A nanobody against the intracellular domain of MgtE

The starting design is a nanobody that rests its CDR1, CDR2 and CDR3 loops on a largely helical surface of a bacterial magnesium transporter MgtE intracellular domain-containing protein.

Target: MKGGMSMELNEKIIARLIEPADIAFLNQKQPFDLAVLYGELDEESQAYLLSLLTDESRADLLSFLNPEDAAEFLEEMEIEEQQNILSY

Starting nanobody: QVQLVESGGGLVQAGGSLRLSCAASRRIFFAYAMAWFRQAPGKEREFVAKITVAGNTTTYGDSVKGRFTISRDNAEYLVYLQMDSLKPEDTAVYYCAAIREYYTSNSPSDVSYWGQGTQVTVSS

Folding the sequences together gives this model.
Amino acid sequence: MKGGMSMELNEKIIARLIEPADIAFLNQKQPFDLAVLYGELDEESQAYLLSLLTDESRADLLSFLNPEDAAEFLEEMEIEEQQNILSY
Amino acid sequence: QVQLVESGGGLVQAGGSLRLSCAASRRIFFAYAMAWFRQAPGKEREFVAKITVAGNTTTYGDSVKGRFTISRDNAEYLVYLQMDSLKPEDTAVYYCAAIREYYTSNSPSDVSYWGQGTQVTVSS
């Protein structure tokens, strides 16, 4: 085993251990990288990830989801929130 | 559907204590920072306290720092506000709130979900 261990972002999300610096890193990721991370998470952890993202990052993530996943993403939002995100 | 439900409000004398509770759906409780706001008559909603999903960071409004404590019970999906050394100026409707963890300003406009509110009245 390696001496000392750092947690990956997906592990921190699953464990609910995200800190402010991690939020900054998440919002600097390219949309493809956010989509990969999103796809690795269960539904509850996906909801947590979405609460960590800016509206811009959420819109970028949505643009890289396949149509089926994009529809599921939008169904969980209120109509006003949907309109705000889609305006990006 | 019901997302956040407050309880525990009431009438208390100045210098007294009161504990508010907020029951949240599991999904909200583990995805959003949980917070308390309050609104006194004729005033705008004011930030009181916030606790992160991890439970490791708490933030308080200046007027309640040192007197109020926010905490969470992950087993029951409950958020508490322990209010000690209460003053008449603490009289307000207290609202449970869920805020995306990205937000740091703690403005009412940052809130994704509001409870219905519970009245706290502090008599002199």
């Amino acid at each position: 085993m390696k001496g000392g261990m750092s947690m990956e972002l997906n592990e921190k999300i699953i464990a609910r251990l995200i800190e402010p610096a991690d939020i900054a890193f998440l919002n600097q990721k390219q949309p493809f990288d956010l989509a990969v991370l999103y796809g690795e998470l269960d539904e509850e952890s996906q909801a947590y990830l979405l609460s960590l993202l800016t509206d811009e990052s959420r819109a970028d993530l949505l643009s890289f989801l396949n149509p089926e996943d994009a529809a599921e993403f939008l169904e969980e939002m209120e109509i006003e929130e949907q309109q705000n995100i889609l305006s990006y | 559907q019901v997302q956040l439900v407050e309880s525990g409000g009431g009438l208390v004398q100045a210098g007294g204590s009161l504990r508010l509770s907020c029951a949240a759906s599991r999904r909200i409780f583990f995805a959003y920072a949980m917070a308390w706001f309050r609104q006194a008559p004729g005033k705008e909603r004011e930030f009181v306290a916030k606790i992160t999903v991890a439970g490791n960071t708490t933030t308080y409004g200046d007027s309640v720092k040192g007197r109020f404590t926010i905490s969470r019970d992950n087993a029951e999906y409950l958020v508490y506000l322990q209010m000690d050394s209460l003053k008449p100026e603490d009289t307000a409707v207290y609202y449970c709130a869920a805020i995306r963890e990205y937000y740091t300003s703690n403005s009412p406009s940052d809130v994704s979900y509001w409870g219905q509110g519970t009245q706290v009245t502090v008599s002199s």

Numbering runs sequentially along each chain, without an antibody scheme. The structures are predictions, and every binding outcome is computed from them rather than measured.

In CDR1, R26 and R27 form salt bridges with target E44 and E76, while the backbones of F30 and A31 hydrogen-bond to target R16 and S51. V53 of CDR2 lies against target R16 and Y48. In CDR3, R100 pairs with target D55, and E101 and Y102 bond backbone to backbone with target S51. Each trial mutates the best nanobody so far, called the template.

Trial 1, Y102→D in CDR3, is predicted to impair binding severely. The tyrosine lies against the target's L52–T54 loop, whereas the aspartate variant cannot be placed reliably. A charge is probably costly on this partly nonpolar patch.

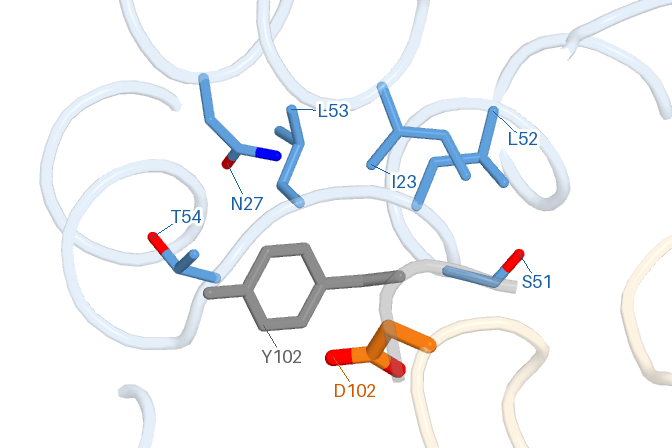
Y102→D beside target S51–T54, with the old side chain gray, the new one orange and target residues blue. The close-ups each come from a single predicted structure, whose polar contacts are dashed; the text counts only contacts that most of the models share.

Trial 2 combines Y102→I with Y113→K, also in CDR3, and is predicted to improve binding. Isoleucine keeps the backbone bond to target S51 and the packing on L53 and T54, though not L52. Lysine reaches target E78 with a salt bridge, where tyrosine had no lasting contact. Either could be responsible, and both enter the template.

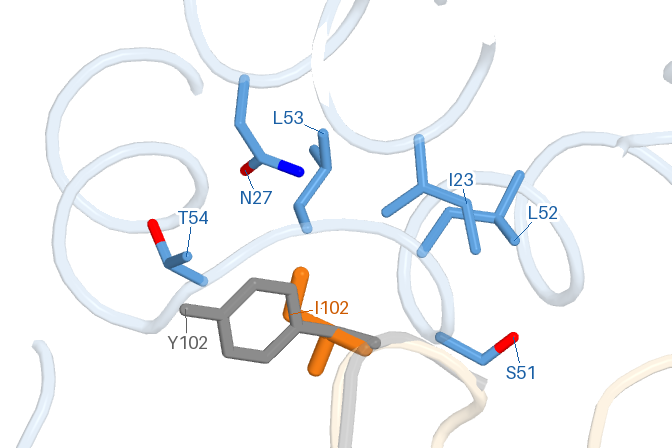
Y102→I beside target I23, N27 and S51–T54.

In trial 3, F30→V in CDR1 is predicted to impair binding sharply. The backbone bond to target R16 survives, and valine adds packing on target E44, so the contacts do not explain the loss.

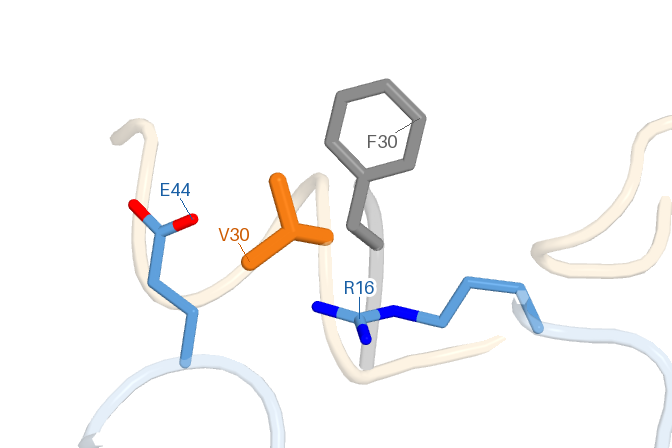
F30→V with target R16 and E44.

Trial 4 pairs E101→Q with I102→N, and predicted binding is badly impaired. Both original residues bond to the backbone of target S51, but the variant has no dependable pose. Removing a charge and making a nonpolar contact polar could each contribute.

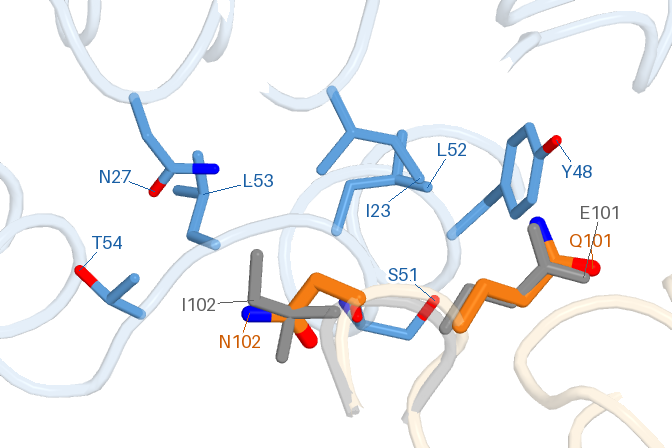
E101→Q and I102→N, laid onto the template's pose, near target Y48 and S51–T54.

Trial 5, I102→A, is predicted to improve binding. Alanine retains the bond to target S51 and packs on L52 as well as L53 and T54. Nanobody N56 gains a hydrogen bond to the backbone of target I18, though R26 stops packing on E44. A methyl group may let the loops sit closer together. A102 joins the template.

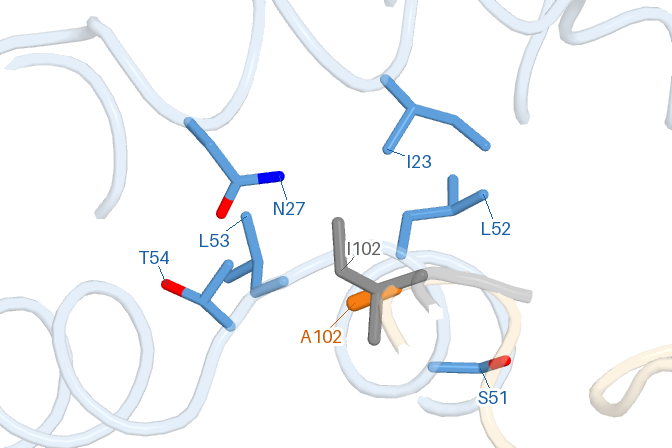
I102→A beside target S51–T54.

With Y103→P in CDR3, trial 6 is predicted to impair binding greatly. Tyrosine hydrogen-bonds to target D55, while proline only grazes target I23, N27 and T54. Nanobody E101 also loses a bond to S51, and A102 its packing on L52. Proline has no hydrogen-bond donor and may distort the loop.

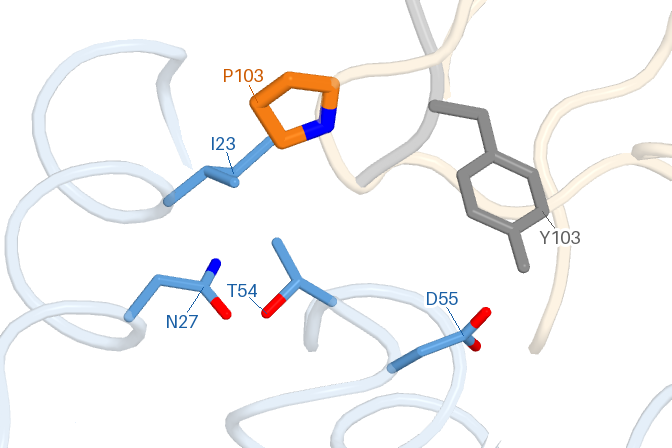
Y103→P with target I23, N27, T54 and D55.

Trial 7 tries Y103→G, for a large predicted impairment of binding. Glycine makes no persistent contact, and nanobody R100 loses its hold on target S51 and L53. Since both rigid and flexible replacements do poorly, the missing tyrosine side chain is the likely common cause.

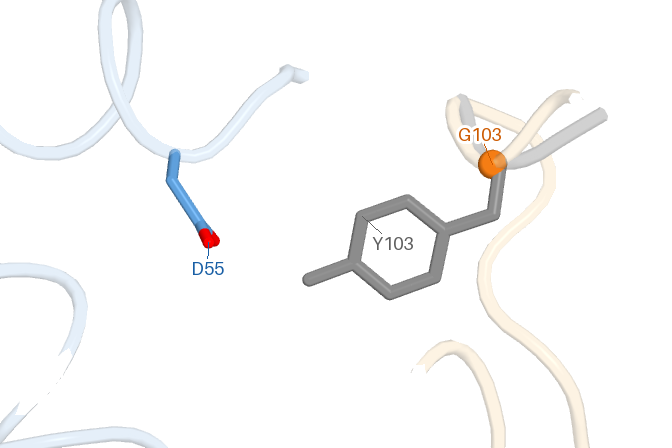
Y103→G near target D55.

A31→L in CDR1, trial 8, is predicted to impair binding heavily. Alanine sits against target A47 with its backbone bonded to S51, but leucine yields no trustworthy pose. There is probably too little room for a branched side chain against this helix.

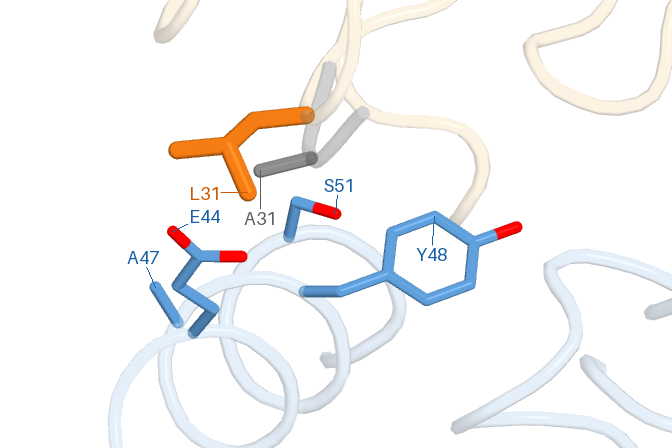
A31→L with target E44, A47, Y48 and S51.

Trial 9 makes S112→L in CDR3 and is predicted to improve binding. Serine brushes target E78, and leucine only brushes E80, Q83 and N84. The larger changes lie elsewhere: nanobody Y32 now packs on target S51 and hydrogen-bonds to E80, while R100 gives up target L53 and D55, and K113 its salt bridge to E78. The benefit seems to come indirectly from this rearrangement. L112 is carried forward.

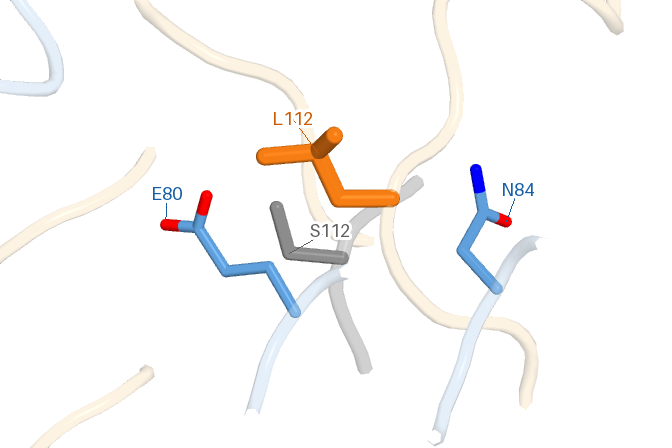
S112→L near target E80 and N84.

In trial 10, L112→Q is predicted to impair binding. Glutamine makes only a glancing contact, now with target E81. R100 and K113 regain their earlier partners, but Y32 loses target E80 and Y103 loses D55. Like serine, this polar residue apparently supports a less favorable arrangement, despite the restored salt bridges.

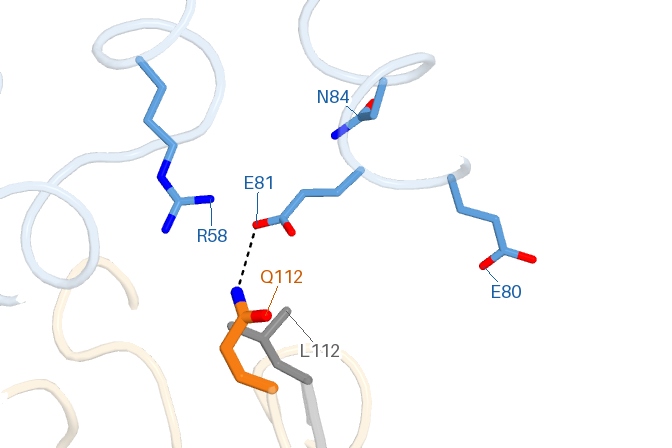
L112→Q with target R58, E80, E81 and N84.

Trial 11 joins R27→Y to Y103→L, and binding is predicted to be strongly impaired. The mutations remove the charge that pairs with target E76 and the hydroxyl available to D55. No convincing pose emerges, and their effects cannot be separated.

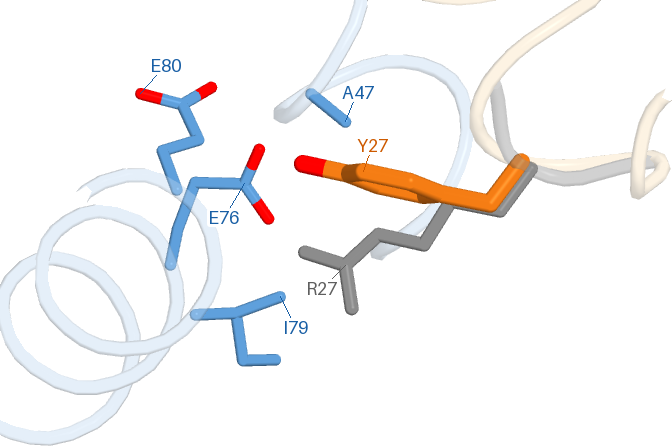
R27→Y, laid onto the template's pose, near target A47, E76, I79 and E80.

Trial 12, A31→E, is predicted to impair binding. Glutamate preserves alanine's contacts with target A47 and S51, but neighboring Y32 loses its bond to target E80. An unbranched chain may fit more easily than leucine, while still adding bulk and negative charge near an acidic surface.

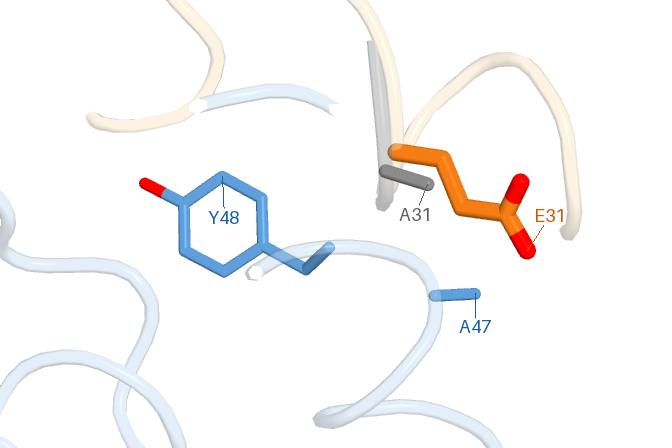
A31→E beside target A47 and Y48.

For R100→G in trial 13, the prediction is greatly impaired binding. In this template, arginine packs on target S51 and R58 and forms a salt bridge with E80, despite the like charge of R58. Glycine scarcely reaches S51, nanobody E101 and A102 each lose a bond to it, and Y32 loses E80. The long side chain appears to brace its neighbors.

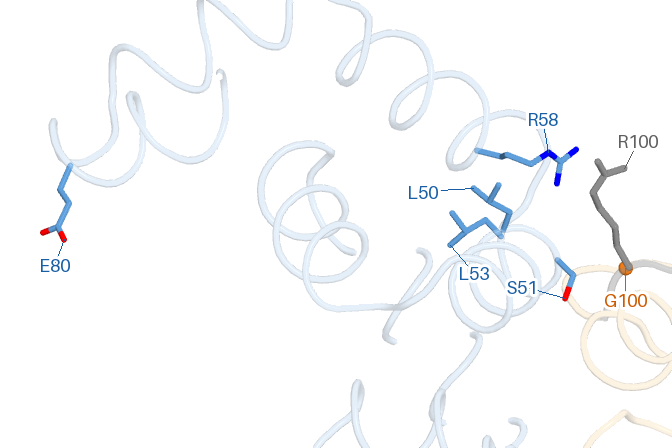
R100→G with target L50, S51, L53, R58 and E80.

Trial 14, V111→I in CDR3, is predicted to leave binding essentially unchanged. Valine's backbone bond to target N84 disappears and isoleucine finds no regular partner, while Y103 gains a hydrogen bond to target R58. These changes may offset each other. The template keeps valine.

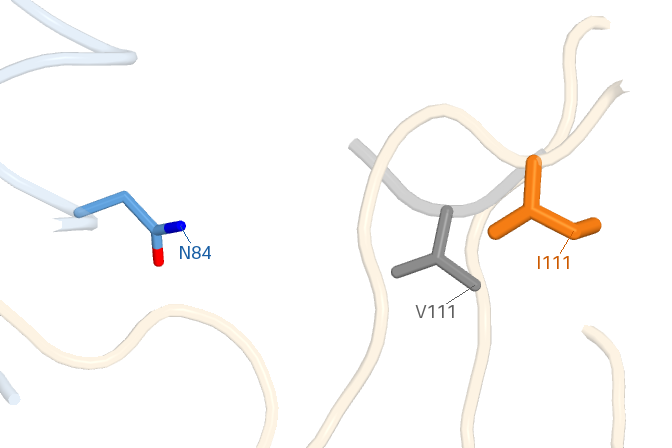
V111→I near target N84.

R100→D, in trial 15, is predicted to impair binding drastically. Arginine's packing and salt bridge give way to an uncertain pose. Aspartate could in principle pair with target R58, but it is short and probably repelled by E80 and D55.

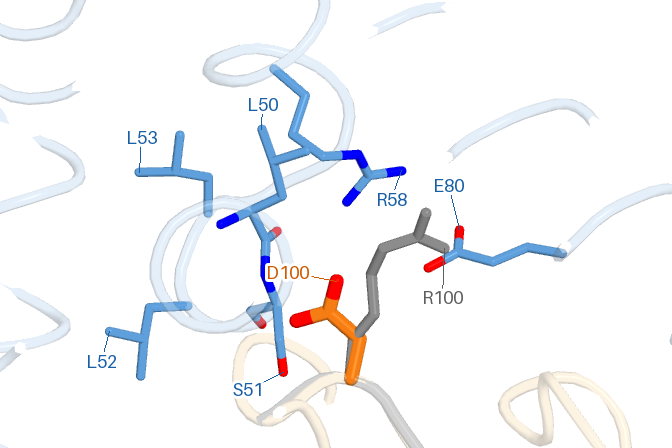
R100→D, laid onto the template's pose, near target L50–L53, R58 and E80.

Trial 16 makes E101→Q alone and is predicted to impair binding substantially. Glutamine keeps the backbone bonds to target S51 and the packing on L52, although nanobody N56 loses target I18. The local contacts do not account for so large a drop. This mutation may also have been enough to cause the loss in trial 4.

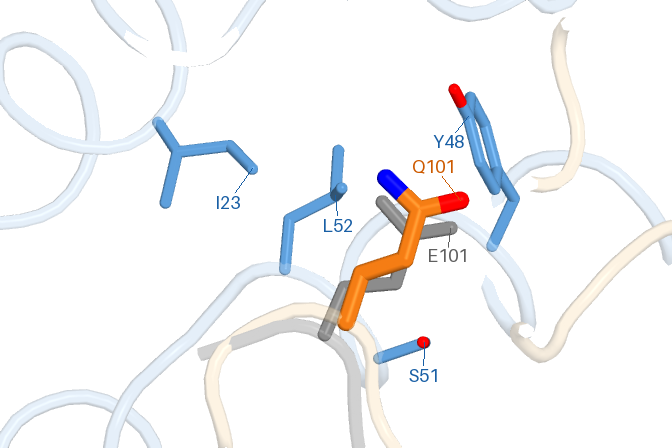
E101→Q with target I23, Y48, S51 and L52.

In trial 17, A102→L brings a steep predicted impairment of binding. Leucine keeps only target T54, losing L52, L53 and the backbone bond to S51. Nanobody F30, Y32 and N56 lose contacts too. Leucine may push the loop away, though tyrosine and isoleucine both kept the S51 bond in earlier templates, so shape probably matters along with size.

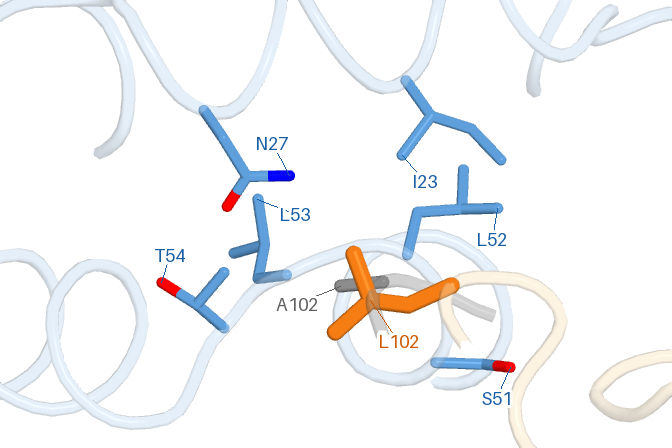
A102→L beside target I23, N27 and S51–T54.

Trial 18 combines Y32→W with L112→M and is predicted to impair binding considerably. Tryptophan still packs on target S51 but lacks the hydroxyl and the bond to E80. Methionine settles against target E81, and R100 stops packing on S51 and R58. Either mutation could unsettle the arrangement around E80.

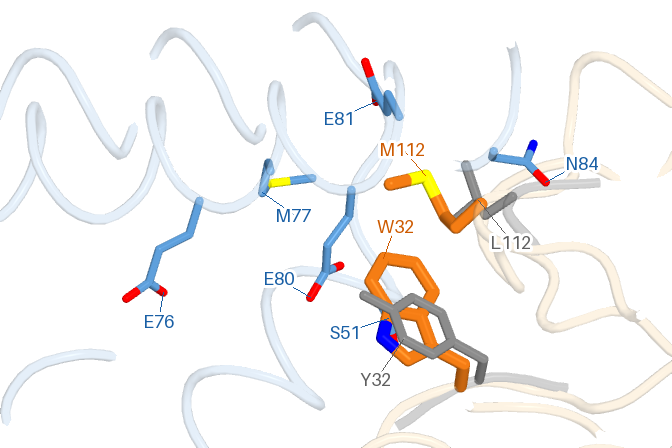
Y32→W and L112→M with target S51, E76, M77, E80, E81 and N84.

Together, A31→H and R100→Y in trial 19 are predicted to impair binding by a wide margin. Histidine retains target A47 and S51. Tyrosine keeps the packing on S51 and R58 but exchanges the E80 salt bridge for packing and a hydrogen bond with E81. The nanobody shifts, F30 stops packing on target R16, and Y32 loses E80. Neither mutation can be singled out.

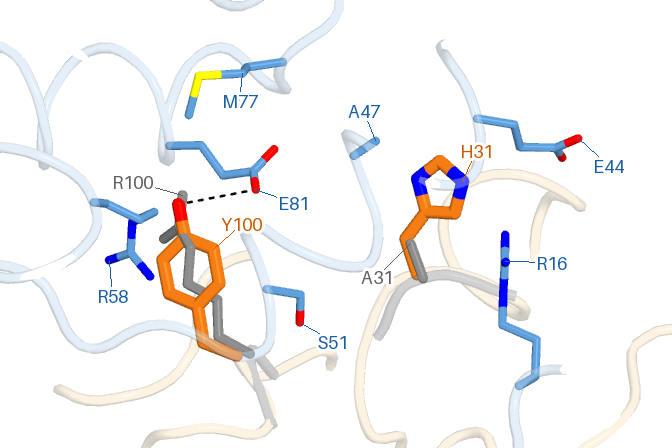
A31→H and R100→Y with target A47, S51, R58 and E81.

The best design overall is the template from trial 9, carrying Y102→A, S112→L and Y113→K. Its modelled interface is confident, and it is predicted to bind far better than the start.

Final nanobody: QVQLVESGGGLVQAGGSLRLSCAASRRIFFAYAMAWFRQAPGKEREFVAKITVAGNTTTYGDSVKGRFTISRDNAEYLVYLQMDSLKPEDTAVYYCAAIREAYTSNSPSDVLKWGQGTQVTVSS

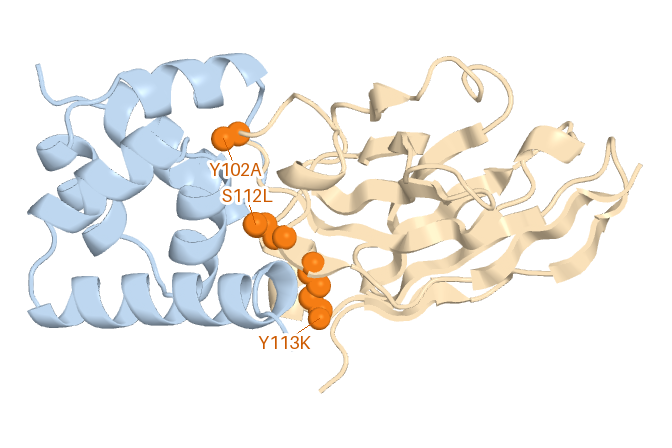
The final complex, with the target pale blue, the nanobody pale orange and side chains that differ from the start as orange spheres.

The predictions favor a binder whose backbone fits closely around target S51, through positions 31, 101 and 102. Alanine is preferred at 31, against target A47, and at 102, against L52–T54. Leucine or an acidic residue is best avoided at either. Around this center, they favor long or aromatic side chains that can donate hydrogen bonds to the target's acids: R100 and Y32 to E80, and Y103 to D55. R26 and R27 supply salt bridges to target E44 and E76, though neither is tested alone, and V53 covers target R16 and Y48.

The predictions also favor keeping F30 and E101, for reasons the contacts leave unclear, and leucine over serine or glutamine at 112. K113 ends up packed on target Q83, with its own contribution unresolved, and position 111 accepts valine or isoleucine. Glycine or aspartate at 100 and glycine or proline at 103 are strongly disfavored, as is chasing extra salt bridges at the expense of the fit around S51.